Designing a Minibinder for the Nitrogen-Regulatory Protein PtsN

The target is the PTS IIA-like nitrogen-regulatory protein PtsN from Rhodobacterales.

Target sequence: MILKPEAVRVLSAASSKKRLFHELGGIAELAYGVKQSLAVDALQERESLGPTGVGNGVALPHARLEGLDQVVGALVLLEKPIDFDAVDRQPVDLAFALFAPSDAGVEHLKALALVSRTLRNPAICAKLRANTDPATLYTIVTETQAVQAA

Starting binder sequence: EEDFKDLNKEEFVEFLNKHGFNFSIKEIERRAGGDADRFKVYYADENDDDDDSFVLIEATQTTKDGKKKAFLIFKDANDTYTLSPLQ

The two are predicted to dock like this:
Amino acid sequence: MILKPEAVRVLSAASSKKRLFHELGGIAELAYGVKQSLAVDALQERESLGPTGVGNGVALPHARLEGLDQVVGALVLLEKPIDFDAVDRQPVDLAFALFAPSDAGVEHLKALALVSRTLRNPAICAKLRANTDPATLYTIVTETQAVQAA
Amino acid sequence: EEDFKDLNKEEFVEFLNKHGFNFSIKEIERRAGGDADRFKVYYADENDDDDDSFVLIEATQTTKDGKKKAFLIFKDANDTYTLSPLQ
Repeated sequence: MILKPEAVRVLSAASSKKRLFHELGGIAELAYGVKQSLAVDALQERESLGPTGVGNGVALPHARLEGLDQVVGALVLLEKPIDFDAVDRQPVDLAFALFAPSDAGVEHLKALALVSRTLRNPAICAKLRANTDPATLYTIVTETQAVQAA
Repeated sequence: EEDFKDLNKEEFVEFLNKHGFNFSIKEIERRAGGDADRFKVYYADENDDDDDSFVLIEATQTTKDGKKKAFLIFKDANDTYTLSPLQ
């Protein structure tokens, strides 16, 4: 899975799940060239099957999209946590989105599993939450085995 | 191993339990909404280092009325998590 530096953001104004998905779609368009409206629609469709908030303030929004040839990611730290209907009923301030080729098989699932394991680590989450500089967030995450620097 | 299985509810519970999850049929009915009878199961296992292995399963169910829901179930050495769907 690939993470570009421009796909790492700290947001102050995303106050709902819907706004977060809009922002994630914008990041996907800027960083990876997919159409924002298609990315937003795909994230919303996946979320409608069941929440992707995995607990401890973390969400893993994910979807398959046309126009990708590998799994790509986006990392967002929210300055204000938002309601996300997460499995532990806690608000979310840390979202790692994954977008995969429409024909991705196990590669999408493996990327999601590795990111999930990484963000279950409370030391990593504390490092991320302590830093409001996107370049620092990018460095913290790309030092893990979950992502490859672009 | 096979990354892709198309299972009925009983086979899905058996598959989960063989991989160390301890879900009952009643628990799957609660999460799936009772009338789901087909599960497409994607399976990932990461065990290539000295750390504890982990398992992620995403299963998409189809109810008799054609609606789809997804389960995302994660396990490491200490914990089992249900990521979606929720009631």

Every structure here is predicted, and every verdict on binding is computed from those structures rather than measured.

1. The mutation Tyr42Glu, on the binder's second strand, is predicted to improve binding. Tyrosine lies against the target's helical residue Leu109, and glutamate keeps that contact, so the aromatic ring appears dispensable. The unchanged contact does not explain the gain. This variant becomes the incumbent, the design on which further mutations are made.

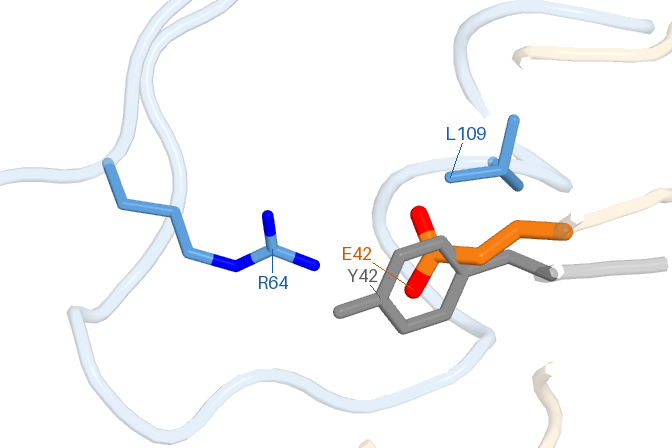
Tyr42Glu near the target's Arg64 and Leu109, with the old side chain in gray, the new one in orange and target residues in blue. In every panel, a dashed line is a polar contact in that particular model; a bond that most other predictions lack is treated as absent in the text.

2. Ala44Glu on strand 2, combined with Asp76Gln on strand 4, is strongly disfavored by the calculation. In the incumbent, Ala44 rests against the target's Leu109 and Lys110, and Asp76 forms a salt bridge with its Arg120. The variant has no reliable docked position. Glutamate may crowd a space suited to a methyl group, and glutamine lacks the charge for a salt bridge, but the two effects cannot be separated.

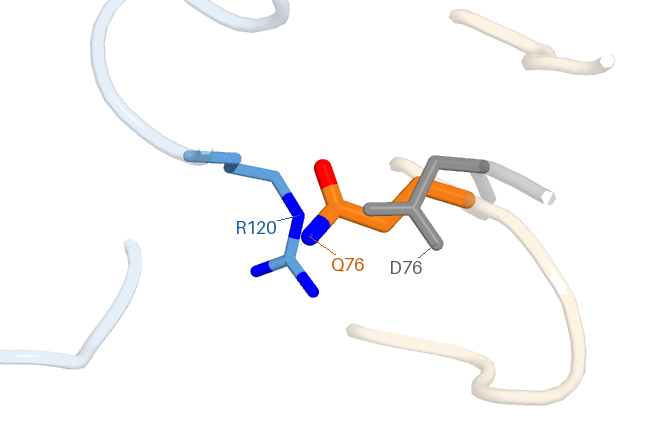
Asp76Gln and the target's Arg120, with the variant laid onto the incumbent's pose.

3. With Tyr43Lys on strand 2 and Asp76Asn, the design is a much poorer predicted binder. Tyr43 only grazes the target's Val106, whereas Asp76 pairs with its Arg120. The variant cannot be placed with confidence. Asparagine preserves the shape of aspartate without its charge, so a lost ion pair is a plausible cause here as in variant 2, although replacing the tyrosine may also matter.

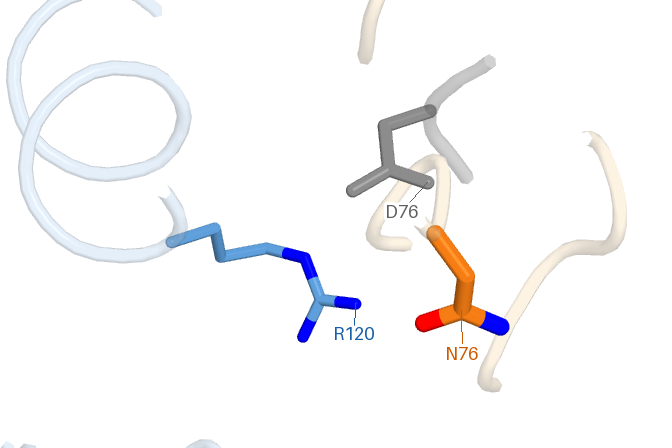
Asp76Asn beside the target's Arg120, superimposed on the incumbent's pose.

4. Glu1Met, at the binder's amino terminus, and Leu56Lys, on strand 3, are together predicted to impair binding severely. Glu1 has no lasting contact with the target, but Leu56 nestles against Leu112 and Ala113 on a target helix. No dependable complex emerges for the variant. Lysine is the likelier cause, since burying a charge against nonpolar side chains is costly.

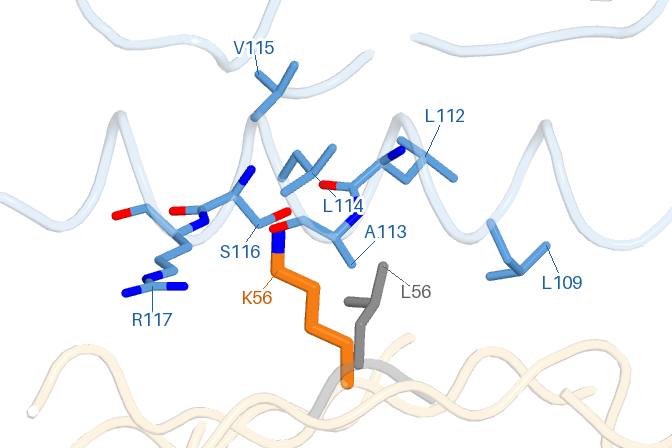
Leu56Lys overlaid on the incumbent's pose, with the target's Leu109, Leu112, Ala113 and neighboring residues.

5. The calculation strongly disfavors Glu58Met on strand 3 together with Lys69Phe on strand 4. Glu58 makes a salt bridge with the target's Arg46, and both hydrogen-bonds to and lies against its His62. Lys69 merely brushes the target's Leu49. The variant's placement is uncertain. Methionine has about the reach of glutamate but cannot replace its polar interactions, which probably contributes to the loss.

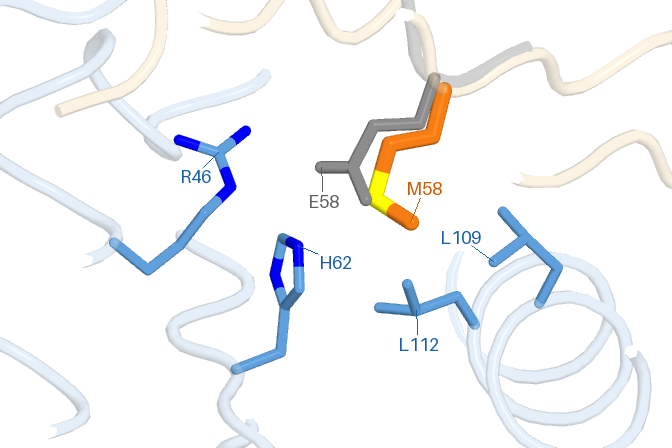
Glu58Met near the target's Arg46 and His62, shown in the incumbent's pose.

6. Phe54Tyr and Glu58Asp, both on strand 3, yield a poorer predicted binder. The ring of Phe54 sits among the target's Ala113, Ser116, Arg117 and Arg120, while Glu58 reaches its Arg46 and His62. Both mutations are conservative, yet the model no longer settles on a binding mode. The added hydroxyl may not fit, or aspartate may be too short to bring its charge to the same partners.

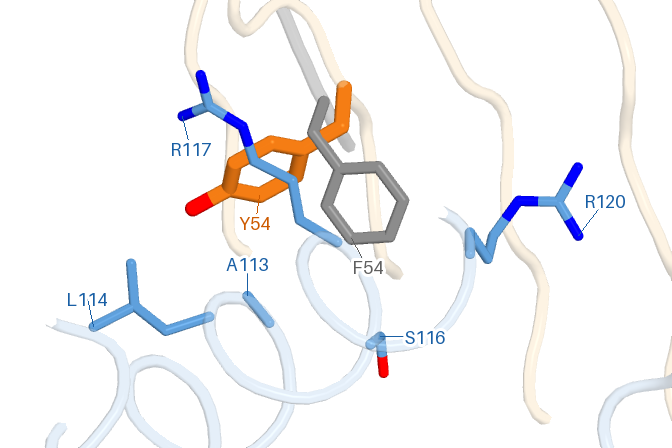
Phe54Tyr among the target's Ala113, Ser116, Arg117 and Arg120, superimposed on the incumbent's pose.

7. Pairing Glu58Met with Pro85Phe, in the binder's carboxy-terminal loop, is predicted to impair binding greatly. Pro85 touches the target's Pro51 only lightly, and the variant again lacks a credible docked structure. The same large loss with a different second mutation strengthens the inference that methionine is a poor substitute for the carboxylate facing the target's Arg46 and His62.

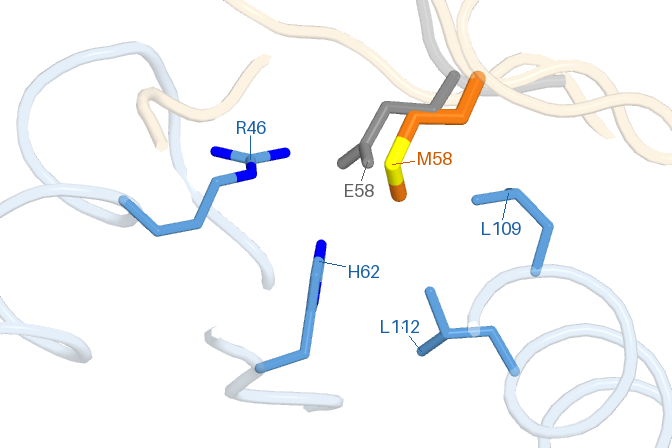
Glu58Met laid onto the incumbent's pose, with the target's Arg46, His62, Leu109 and Leu112.

8. Thr82Ser and Leu83Ile, neighbors on strand 5, leave predicted binding essentially unchanged. Both positions skim Val87, in a target loop, before and after mutation. Such marginal contacts seem insensitive to the removal of a methyl group or a shift in branching. Neither mutation is carried forward.

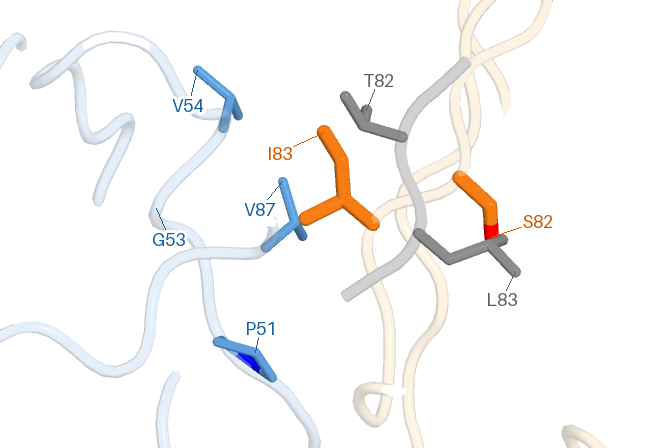
Leu83Ile and Thr82Ser with the target's Pro51, Gly53, Val54 and Val87.

9. The variant carrying Phe74Trp on strand 4 and Thr82Tyr is disfavored by the calculation. Phe74 fits against the target's Val54 and Arg120, and Thr82 lies at the edge of its Val87. With both side chains enlarged, the arrangement of the complex becomes doubtful. Crowding is a reasonable explanation, though it could arise at either position.

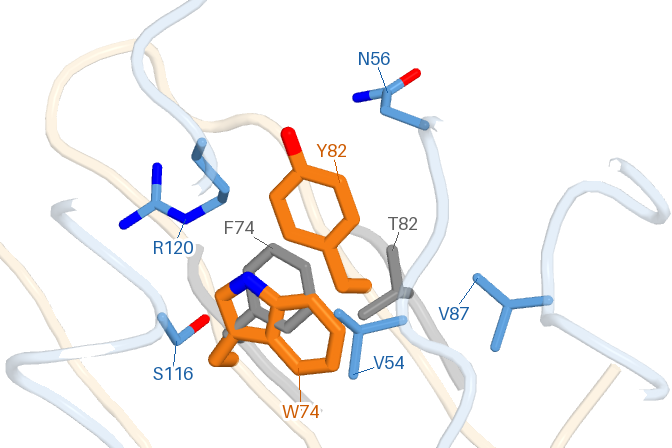
Phe74Trp and Thr82Tyr near the target's Val54, Val87 and Arg120.

10. Tyr43Asp with Thr82Ser makes a poorer predicted binder. The original residues have only glancing contacts, with the target's Val106 and Val87 respectively, and these do not explain why the variant fails to dock convincingly. Because Ser82 is tolerated in variant 8, suspicion falls on Asp43. Tyrosine suits a beta strand much better than aspartate does and may support the binder's own fold, a role that could also bear on variant 3.

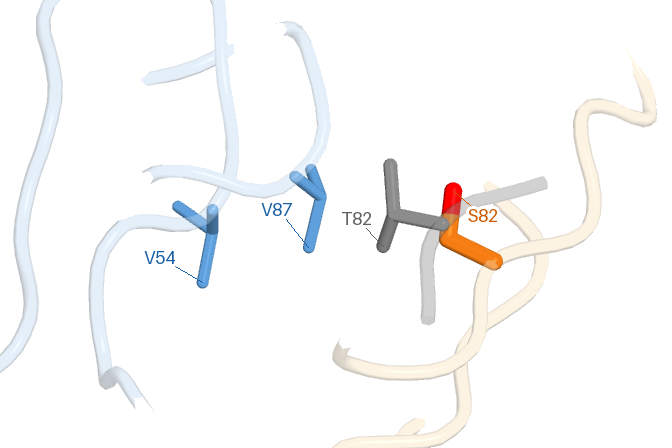
Thr82Ser with the target's Val54 and Val87.

11. Glu46Lys on strand 2 and Glu58Ala are jointly predicted to impair binding. The binder's Glu46 lies against the target's Leu114 and forms a salt bridge with its Arg117. The variant has no well-defined position on the target. Lysine would put like charges close together, while alanine removes the group that engages the target's Arg46 and His62. Either could account for the loss, which is smaller than in the variants with Met58.

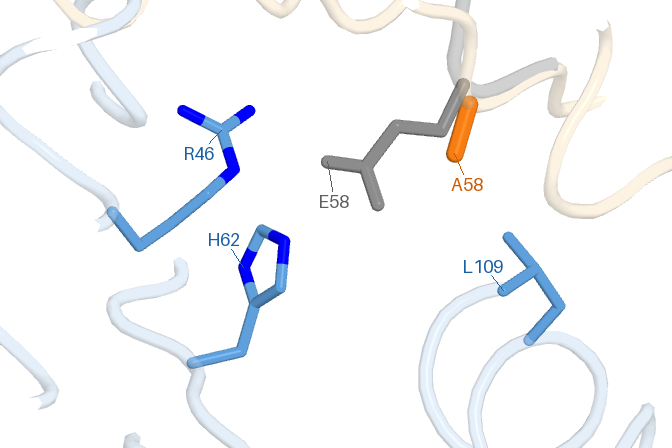
Glu58Ala in the incumbent's pose, with the target's Arg46, His62 and Leu109.

12. Glu42Phe combined with Leu56Lys is heavily disfavored by the calculation. Glu42 contacts the target's Leu109, and Leu56 covers its Leu112 and Ala113. The variant gives no trustworthy complex. Since the starting design docks with an aromatic residue at position 42, and variant 4 also suffers badly with Lys56, a charge on this nonpolar patch is the more probable cause.

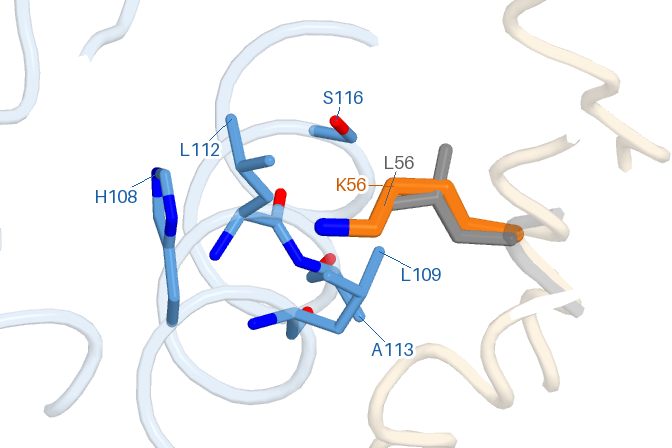
Leu56Lys near the target's Leu109, Leu112 and Ala113, overlaid on the incumbent's pose.

13. Two mutations on strand 4, Ala70Ile and Leu72Val, produce a poorer predicted binder. Ala70 rests on the target's Leu49, and their backbones share a hydrogen bond. Leu72 lightly touches the target's Arg46 and Val54. The variant's binding mode is unresolved. A bulky isoleucine may hold the two backbones apart, and the shorter valine may leave a gap.

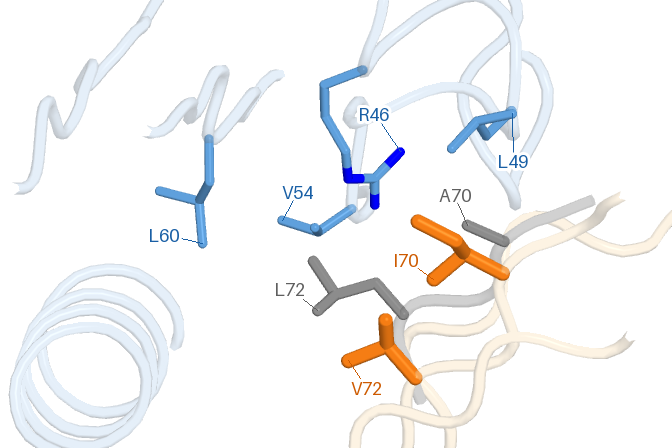
Ala70Ile and Leu72Val with the target's Arg46, Leu49, Val54 and Leu60.

14. Asp52Asn, in the loop before strand 3, and Ser84Ala, on strand 5, make no appreciable difference to predicted binding. Asp52 has only a faint contact with the target's Arg117, whereas Asn52 hydrogen-bonds to it through the binder's backbone. Ala84 loses the serine's slight contacts with the target's Pro51 and Val87. A backbone bond needs no particular side chain, which may be why the charge at position 52 seems expendable. The incumbent stays.

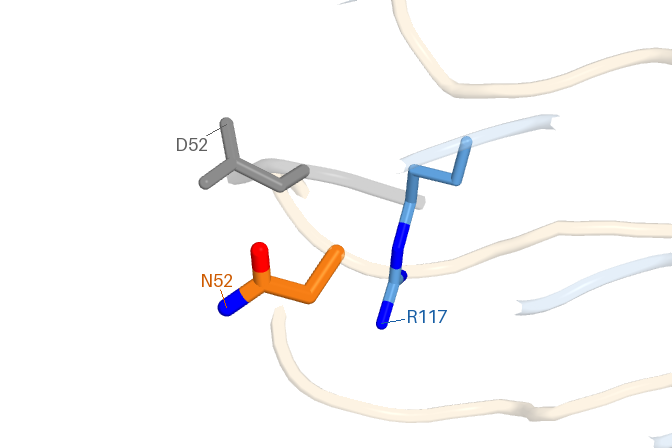
Asp52Asn and the target's Arg117.

15. His19Lys, in the binder's first helix, together with Glu46Leu gives a much better predicted binder. Position 19 makes no sustained contact with the target in either form. At position 46, leucine gives up the salt bridge with the target's Arg117 but packs against that residue, keeps the contact with Leu114 and adds one with Ala113. Fuller nonpolar coverage of this target helix probably outweighs an exposed ion pair, although a contribution from Lys19 cannot be excluded. Both mutations enter the new incumbent.

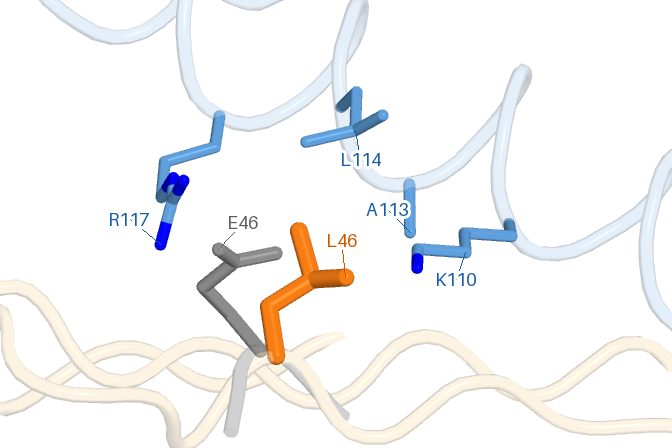
Glu46Leu with the target's Lys110, Ala113, Leu114 and Arg117.

16. The calculation neither favors nor disfavors Asp3Ile, in the amino-terminal loop, with Leu83His. Asp3 lies against the target's Val106 and hydrogen-bonds to its backbone, while isoleucine only skims Gly105 and Val106. Histidine at position 83 grazes the target's Val87 just as leucine does. Both sites appear peripheral, and neither mutation is kept.

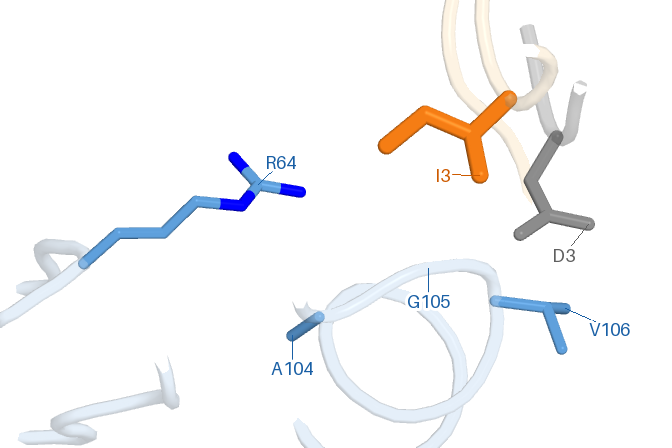
Asp3Ile near the target's Arg64, Ala104, Gly105 and Val106.

17. Leu83Val and Leu86Pro, the latter in the carboxy-terminal loop, are predicted to improve binding. Valine retains the light touch on the target's Val87, and Pro86 packs against that residue where leucine has no stable contact. Nearby, the binder's Pro85 settles onto the target's Pro51, and the target's Arg120 gains hydrogen bonds from Thr82 and the backbone of Thr80. Proline may stiffen the tail and valine may steady the strand, but their shares of the gain are unknown. This variant becomes the incumbent.

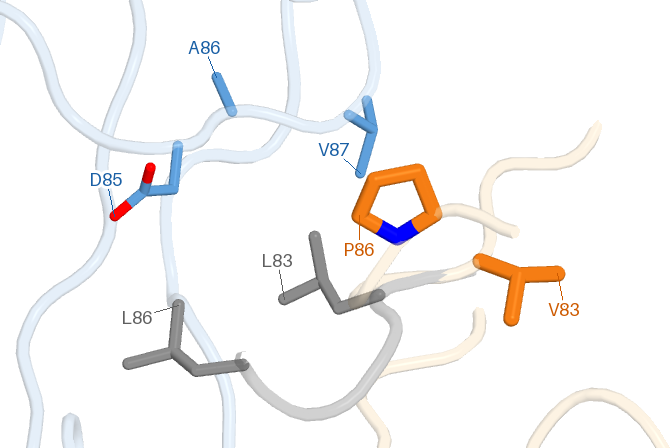
Leu86Pro and Leu83Val near the target's Asp85, Ala86 and Val87, with the old binder laid onto the new pose.

The best design overall is variant 17, which carries His19Lys, Tyr42Glu, Glu46Leu, Leu83Val and Leu86Pro. It is a far better predicted binder than the starting design, and its interface is modelled with confidence.

Final binder sequence: EEDFKDLNKEEFVEFLNKKGFNFSIKEIERRAGGDADRFKVEYADLNDDDDDSFVLIEATQTTKDGKKKAFLIFKDANDTYTVSPPQ

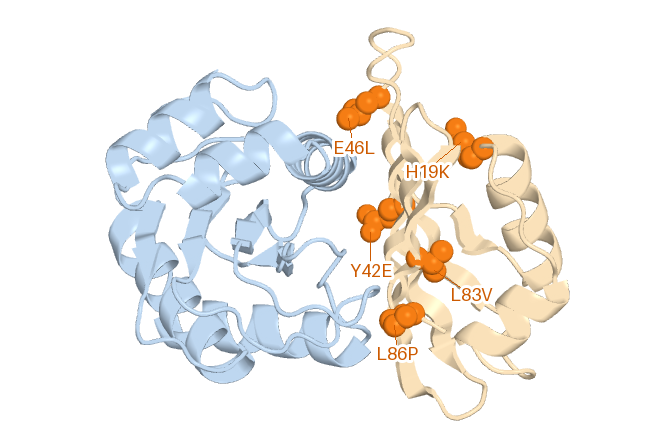
The final complex, with the target in pale blue, the binder in pale orange and side chains that differ from the start as orange spheres.

For this target, the predictions favor a binder sheet that lays nonpolar side chains along the target helix from Leu109 to Arg120. The binder's small Ala44 meets Leu109 and Lys110, Leu56 covers Leu112 and Ala113, and Leu46 spans Ala113, Leu114 and Arg117. Its Phe54 and Phe74 reach the stretch around Arg120, with Phe74 also touching the target's Val54.

Around this core, the favored design places carboxylates opposite target arginines. The binder's Glu58 engages Arg46 and His62, its Asp76 pairs with Arg120, and in the final model its Glu42 pairs with Arg64. The target's Arg117, by contrast, appears well served by packing and a backbone hydrogen bond. At the margins, the predictions favor keeping the binder's Ala70 close to the target's Leu49, and its Pro85 and Pro86 against the target's Pro51 and Val87. Binder positions 3, 52, 83 and 84 seem more permissive.

The changes to avoid, as far as paired mutations can show, are lysine at binder position 56 and any shortening or neutralizing of Glu58. With less certainty, the predictions also argue against removing the charge of Asp76, placing a charge at position 43 or a positive one at 46, and enlarging the binder's side chains at 44, 54, 70 and 74.